Reading a binder's interface with a BTB domain-containing protein, one variant at a time

The target is a BTB domain-containing protein from the fungal family Sclerotiniaceae.

Target sequence: MSTSTKSPAEDITPPRPRPPPNPKNKPFSSPNEMVTFIVGTEYKQETFMIHKQVACEHSEVWNRAFNSAFIEGQTQTYRIEDADPESFRLLTQWVYQEKFDHAHSRDSSSRHNGDYDLIIQCMEEDGVLLGIWVLAEKYLIRRLQNYTMRVLYSKSLVCNLHLVSNELEYVFHNTGEESALRRFVIEQYCCGKTESFHRQILFSYPVEVLVDVIMALKRQIPQNVRARGHPQMTDDRYLVEENPPIES

Starting binder, a 90-residue minibinder: MSRRERRREAQSEKFVRRLQKKASKLMREYRLRSVQKVITTEFERQVQAYDLRDGDEDLTDEEIEELAEKYGEKIEEKAEEELEEERRRR

This is the structural model for those sequences.
């Protein structure tokens, strides 16, 4: 009973620290105070109402806006014209529950297993998830930003999918060069998440995306290849077939 | 790379060429930019769906053409949906 055997697995490097816990389940101090968000373009907009305390506790940007002398504070209304209402809908679920429903929310380990309908479902969700991450960055909701990245990352492990060209365009137009989202999206091309690249699809990619993918792929080239500094003439790769010798 | 992988790549390229012909035809039929973007997006999605589909069997040229038609119908469906949406916006 005095001997304690420590398994070798217990010496493995510990996982990364979790973010600090967020205070949850506080009683509402002002349960009747609501704020309104009008999200989307004139042709595809939706209205959402959230308790003011919930909105302001999650976003310093919203806290300042709704408690200001400007139009948002006067009307308790915030317009977000450049966002997808579906992304905001899941954001509203998250600010109340600290989770949102997505394709893998019940079983994060499940794979599509080649099922056409599941593959399409997974792809169609990508745009919404990207929108949530961009919203979270814009309004300084860091915990949602990281929650959404964990969803994207878990999805990349089980779905084996990459973004389509208009989603790549969206990421690059809504993020800066130092963005964790941009880095994640570009580095997926270094990991072989698809069976093949198709020339026909690459022509649809924004040029700035292609540049970043090329630079990322170049960093993955083995050092011994890069150290040569020039191509190798193996198997006469740069030579043409010559005329037959002249015979007597 | 294995002989099996080379065959899968060849089949995939044949499928993509057939599907691209369908997508190009749709791009000529639909003049609205928003619809053309949907065609491009859905073409890319359908190629990924094909590459990830369940199945190890070698496909004949006829079977590849049949799948390209089936997947191309999905592209056309999305194009029609976007066209109807654009009409509602007017």
């Amino acid at each position: 009973m005095s001997t304690s055997t420590k398994s070798p697995a217990e010496d493995i490097t510990p996982p990364r620290p979790r973010p600090p816990p967020n205070p949850k389940n506080k009683p509402f101090s002002s349960p009747n105070e609501m704020v309104t968000f009008i999200v989307g373009t004139e042709y595809k907009q939706e209205t959402f109402m959230i308790h003011k305390q919930v909105a302001c506790e999650h976003s310093e940007v919203w806290n300042r806006a709704f408690n200001s002398a400007f139009i948002e504070g006067q009307t308790q209304t915030y317009r977000i014209e450049d966002a997808d209402p579906e992304s905001f809908r899941l954001l509203t679920q998250w600010v109340y529950q600290e989770k949102f429903d997505h394709a893998h929310s019940r079983d994060s380990s499940s794979r599509h297993n080649g099922d056409y309908d599941l593959i399409i479902q997974c792809m169609e969700e990508d745009g919404v998830l990207l929108g949530i991450w961009v919203l979270a960055e814009k309004y300084l909701i860091r915990r949602l930003q990281n929650y959404t990245m964990r969803v994207l990352y878990s999805k990349s492990l089980v779905c084996n999918l990459h973004l389509v060209s208009n989603e790549l365009e969206y990421v690059f137009h809504n993020t800066g060069e130092e963005s964790a989202l941009r880095r994640f999206v570009i580095e997926q091309y270094c990991c072989g998440k698809t069976e093949s690249f198709h020339r026909q699809i690459l022509f649809s990619y924004p040029v700035e995306v292609l540049v970043d993918v090329i630079m990322a792929l170049k960093r993955q080239i083995p050092q011994n290849v890069r150290a040569r500094g020039h191509p190798q003439m193996t198997d006469d790769r740069y030579l043409v077939e010559e005329n037959p010798p002249i015979e007597s | 790379m294995s002989r099996r992988e080379r065959r899968r790549e060849a089949q995939s390229e044949k499928f993509v060429r057939r599907l691209q012909k369908k997508a190009s035809k749709l791009m000529r039929e639909y003049r609205l930019r928003s619809v053309q973007k949907v065609i491009t997006t859905e073409f890319e999605r359908q190629v990924q769906a094909y590459d990830l589909r369940d199945g190890d069997e070698d496909l004949t040229d006829e079977e590849i053409e049949e799948l390209a038609e089936k997947y191309g119908e999905k592209i056309e469906e999305k194009a029609e949906e976007e066209l109807e949406e654009e009409r509602r916006r007017r």

Every structure and every outcome below is computed by a model; none has been measured in an experiment.

Under R to F at position 8, the predicted affinity of this binder does not move. Position 8 lies on the binder's helix 1, at the edge of the interface. R8 only grazes the target's E195, while F8 packs against it. The extra contact brings no predicted gain, perhaps because an aromatic ring has little to offer an acidic side chain. The starting design remains the running best, with R8 in place.

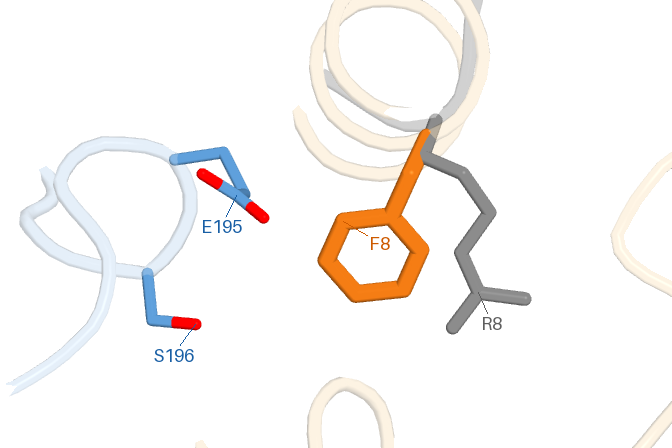
Close-up of R to F at position 8, with the old side chain in gray, the new one in orange, and target residues E195 and S196 in blue. These views use one predicted model apiece and draw its polar contacts as dashes; only those that persist from model to model count as bonds in the text.

V to T at position 16, T to M at 41, E to Y at 44 and R to W at 89, made together in the binder, are predicted to weaken binding to the target by a large margin. On helix 1, V16 packs on the target's H198 and Q200; T16 just grazes H198. On helix 2, T41 gives up its H-bond to N166 and M41 merely packs there. E44 loses its H-bonds to the side chain and backbone of S165, though Y44 still packs on V164 and I201 and reaches S204. On helix 3, W89 gains contacts with the target's E42 and Y43. Lost polar contacts may matter here, but four edits moved at once and none can be singled out. The running best is unchanged.

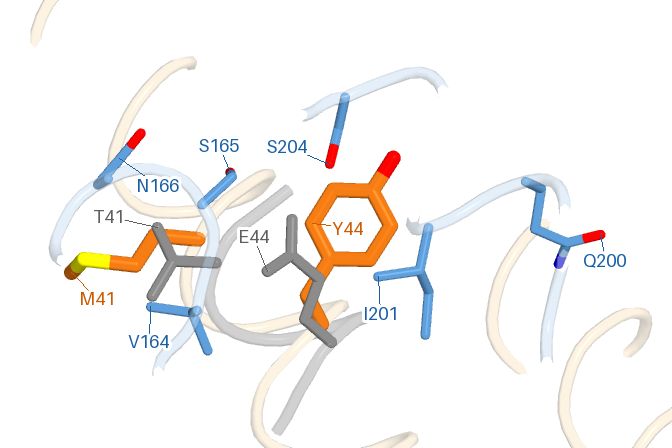
Close-up of E to Y at position 44 and T to M at position 41, with target residues V164, S165, N166, Q200, I201 and S204.

Look at Q to N at position 46. The predicted call: it enhances binding, by a plain margin. This helix 2 residue faces the target's Y116, and both side chains pack on that tyrosine and form an H-bond to it. The listed contacts therefore don't explain the gain. Asparagine is the shorter of two similar amides, so a neater fit is possible, but that is an inference. N46 is carried forward into the running best.

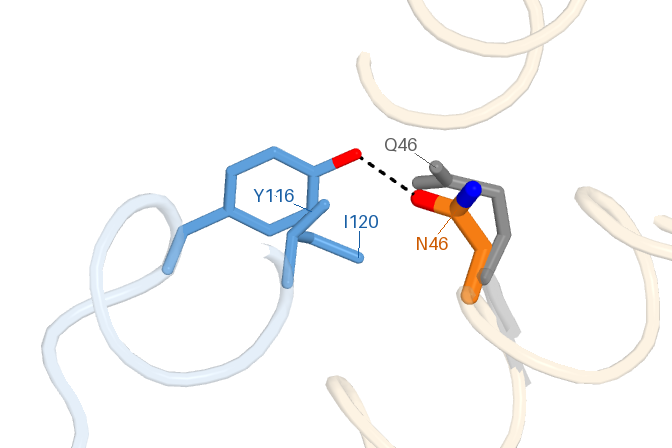
Close-up of Q to N at position 46, with target residues Y116 and I120.

E to D at position 9, N to G at 46, R to E at 53 and Y to F at 71 in the binder are together expected to lower affinity for the target. G46 has no side chain and loses both the packing and the H-bond to Y116, a likely part of the cost. The other three keep or gain contact: D9 stays beside E195, acid against acid as before; E53, in the loop after helix 2, packs on Y116; and F71, on helix 3, packs on Y116 and I120. Since the edits came together, the share of each is unknown. The running best keeps N46 and the other original residues.

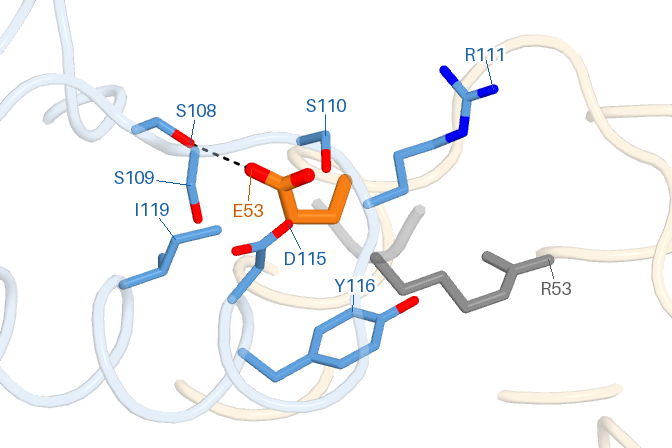
Close-up of R to E at position 53, with target residues S108, S109, S110, R111, D115, Y116 and I119.

With S to A at position 12, E to K at 29, R to P at 31 and K to R at 37, the binder appears, by prediction, to bind the target more tightly. The contacts do not say why. S12, on helix 1, gives up an H-bond to the backbone of E195, and A12 only brushes E195 and H198. Positions 29 and 31 have no steady contact before or after, and K37 had only a light touch on N166. Elsewhere, the unedited Q48 gains an H-bond to H162 and L52 reaches C159. No single edit can take the credit, and all four are carried forward.

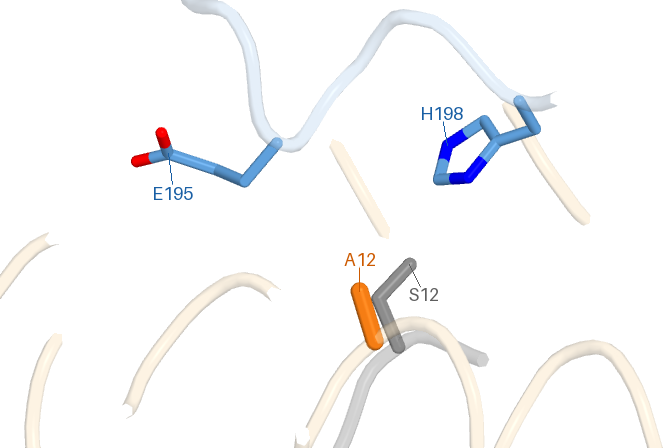
Close-up of S to A at position 12, with target residues E195 and H198.

Under E to L at position 9, E to D at 13, F to D at 43 and A to E at 49, the predicted affinity moves sharply downward. On helix 2, F43 packs on the target's I201, and D43 hardly reaches it; a charged side chain is a poor partner for isoleucine. A49 packs on Y116, whereas E49 shifts to M123, and neighboring N46 loses its packing and H-bond to Y116. On helix 1, L9 still packs on E195, and D13 loses a faint touch on Q200. The polar edits on helix 2 are plausible culprits, but the group does not separate them. The running best stands.

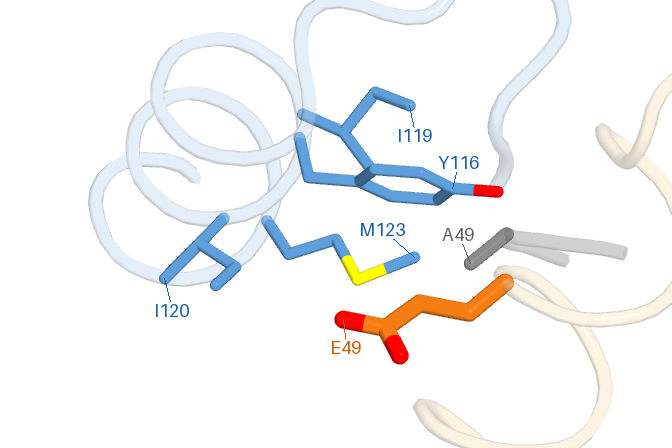
Close-up of A to E at position 49, with target residues Y116, I119, I120 and M123.

R to V at position 45, alone in the binder, is predicted to weaken binding to the target by a large margin. R45, on helix 2, forms a salt bridge with the target's E167 and packs on M123 and E124. V45 keeps M123 and touches Y116, but it carries no charge to pair with E167. Losing that salt bridge is the likely reason, and here only one residue changed. R45 stays.

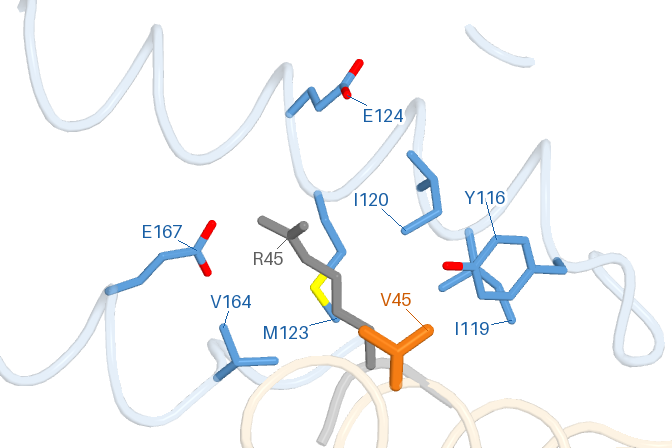
Close-up of R to V at position 45, with target residues Y116, I119, I120, M123, E124, V164 and E167.

Now take E to Q at position 44. The predicted call: it reduces binding, by a plain margin. Q44 keeps the H-bonds to the side chain and backbone of S165 and adds others to S204, yet it swaps packing on I201 for packing on Y205. Nearby, T41 loses its H-bond to N166 and Q48 its H-bond to H162. Glutamine is close to glutamate in size but has no charge, so the missing negative charge may be what costs. The running best keeps E44.

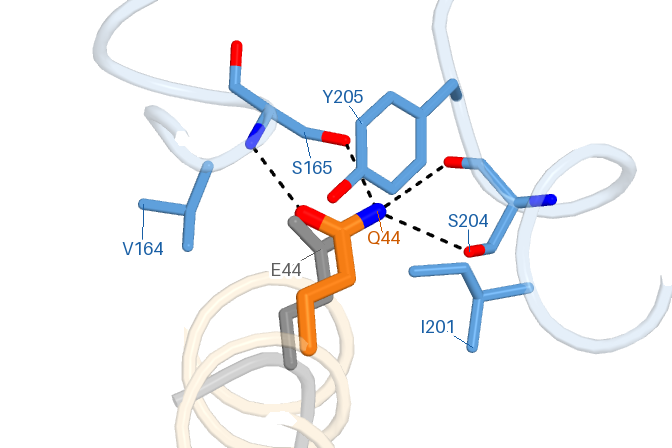
Close-up of E to Q at position 44, with target residues V164, S165, I201, S204 and Y205.

R to Q at position 8, E to L at 9, R to W at 45 and N to V at 46 in the binder are together expected to lower affinity for the target greatly. Q8 and L9 both lose their hold on E195. W45 packs broadly, on I120, M123, E124 and V164, but has no salt bridge with E167. V46 still packs on Y116 without the H-bond. It seems that added hydrophobic surface does not replace the lost polar pairings, though the four effects cannot be divided. None of these edits is kept.

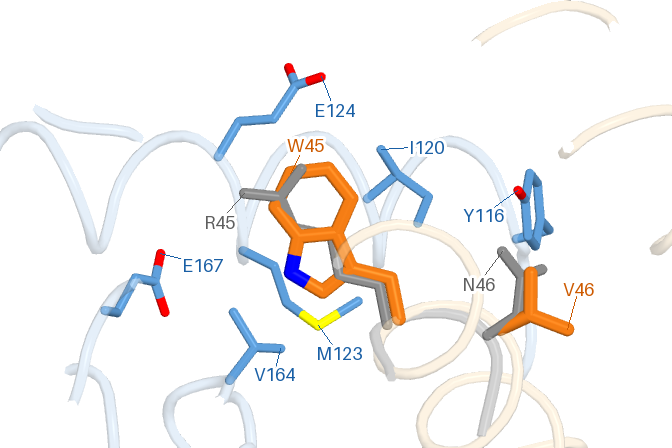
Close-up of R to W at position 45 and N to V at position 46, with target residues Y116, I120, M123, E124, V164 and E167.

With E to F at position 44, the binder appears, by prediction, to bind the target far less tightly. F44 packs on V164, S165 and I201 and adds S204, so contact is not lacking. What goes is both H-bonds to S165, which a phenylalanine side chain cannot make, along with the negative charge. That is the likely reason. E44 remains in the running best.

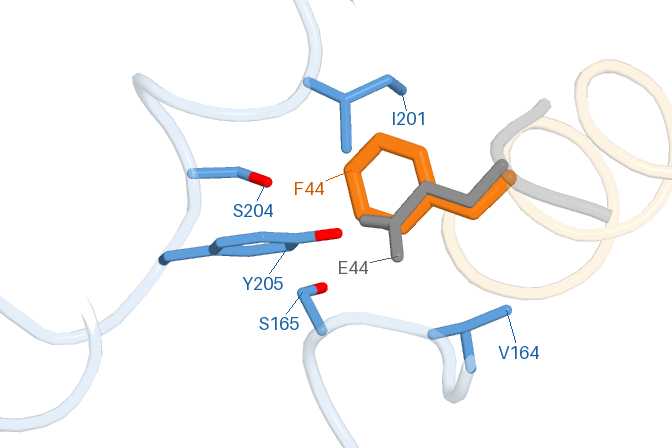
Close-up of E to F at position 44, with target residues V164, S165, I201, S204 and Y205.

Under R to M at position 8, V to E at 16, Q to M at 20 and R to G at 45, the predicted affinity moves far downward. The model does not settle on a trustworthy placement for this variant, so its new contacts cannot be read. In the running best, R8 packs on E195, V16 on H198 and Q200, Q20 on Q200, and R45 pairs with E167. Glycine cannot supply that charge, which may contribute, but the group leaves the cause open. The running best is unchanged.

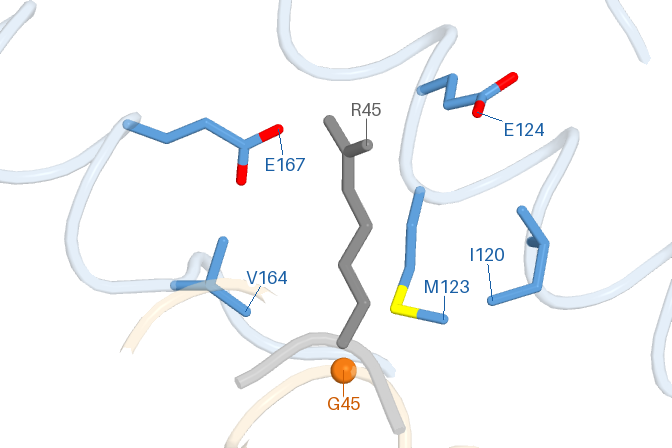
Close-up of R to G at position 45, with target residues I120, M123, E124, V164 and E167.

F to I at position 43, E to L at 44, L to Y at 52 and K to R at 74, together in the binder, are predicted to weaken binding to the target by a large margin. I43 hardly reaches I201. L44 packs widely, from V164 to Y205, but loses the H-bonds to S165. Y52, at the end of helix 2, gains an H-bond to the backbone of N160 and gives up packing on I119 and C159. R74, on helix 3, gains a salt bridge with D117. That new pairing does not rescue the group, and the loss of E44's polar contacts may weigh more. All four original residues stay.

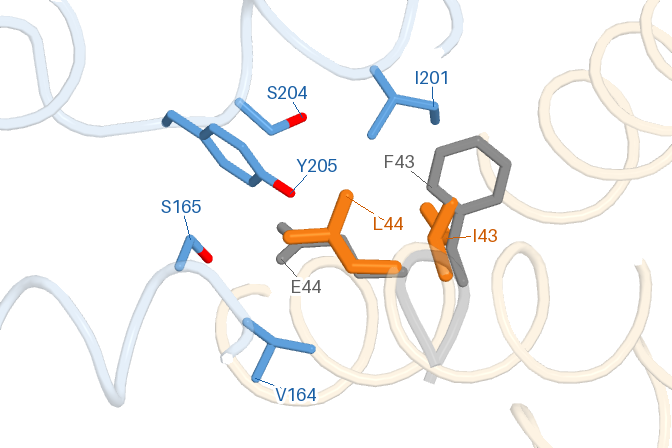
Close-up of E to L at position 44 and F to I at position 43, with target residues V164, S165, I201, S204 and Y205.

Consider E to Y at position 44, this time alone. The predicted call: it reduces binding, and by a lot. Y44 packs on V164, S165, I201 and S204 and forms an H-bond to S204, but the H-bonds to S165 are gone. One polar contact does not make up for E44's set, it seems, nor for its charge. The running best keeps E44.

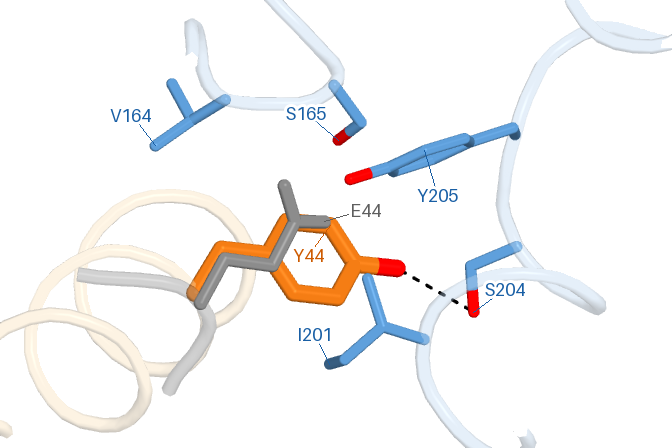
Close-up of E to Y at position 44, with target residues V164, S165, I201, S204 and Y205.

E to I at position 9, E to I at 44, R to L at 45 and D to R at 54 in the binder are together expected to lower affinity for the target greatly. Again the modeled placement is too uncertain to read new contacts. Two of the edits replace charged helix 2 residues, E44 and R45, with greasy ones that can neither pair with E167 nor form H-bonds to S165, a likely but unseparated part of the loss. D54, in the loop, only grazes N113 and G114 to begin with. Nothing is carried forward.

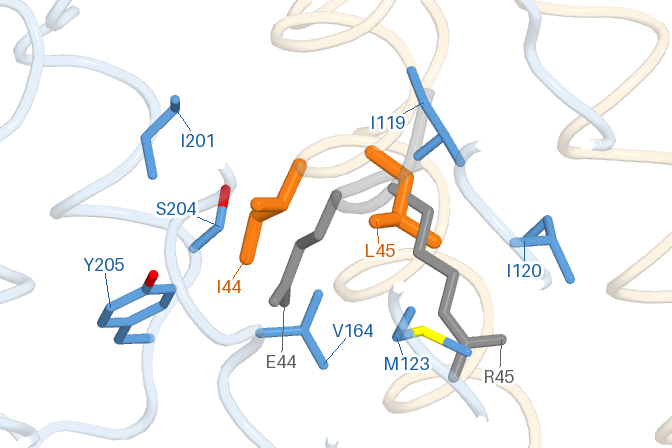
Close-up of E to I at position 44 and R to L at position 45, with target residues I119, I120, M123, V164, I201, S204 and Y205.

With V to L at position 16, the binder appears, by prediction, to bind the target less tightly, by a plain margin. L16 packs on H198 and Q200 just as V16 does. The one listed loss is at a distance, where Q48 drops its H-bond to H162. Leucine's extra bulk may disturb the fit, but the contacts do not show it directly. V16 stays.

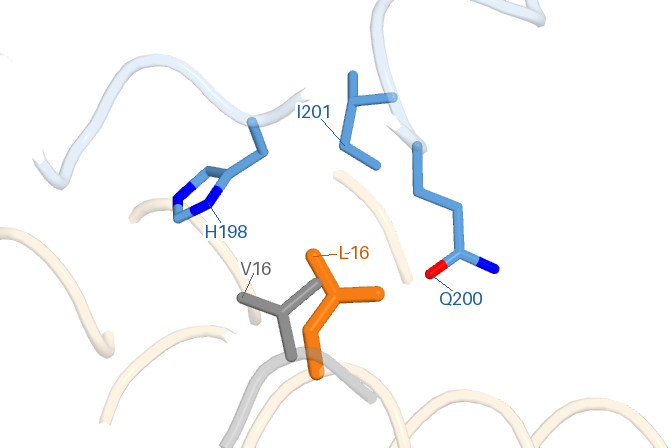
Close-up of V to L at position 16, with target residues H198, Q200 and I201.

The overall best is therefore the starting design with five edits: Q to N at 46, S to A at 12, E to K at 29, R to P at 31 and K to R at 37. It is predicted to bind far better than the start.

Final binder: MSRRERRREAQAEKFVRRLQKKASKLMRKYPLRSVQRVITTEFERNVQAYDLRDGDEDLTDEEIEELAEKYGEKIEEKAEEELEEERRRR

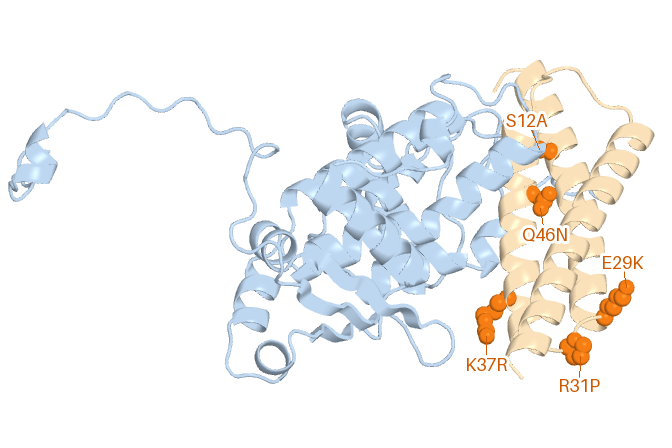
The whole final complex, with the target in pale blue, the binder in pale orange, and side chains that differ from the start as orange spheres.

What does this target want from a binder? The predictions favor a helix 2 that carries most of the interface and mixes charge with packing. Position 45 wants arginine, to pair with E167: valine alone is costly, and tryptophan, glycine and leucine all sit in groups that fare badly. Position 44 wants glutamate, beside S165. Glutamine, phenylalanine and tyrosine each cost affinity on their own, glutamine least, and more packing does not compensate. Position 46 favors a short amide against Y116, asparagine over glutamine; glycine and valine appear only in losing groups.

Around these, hydrophobic side chains suit F43 against I201 and L52 against I119, C159 and L161, though their replacements were tested only in groups. Position 16 favors valine over the larger leucine. The rim at position 8 tolerates phenylalanine without gain, and alanine at 12 is acceptable in the company of three other edits. The main thing to avoid is trading the charged residues at 44 and 45 for neutral or greasy ones, however much surface the newcomers cover.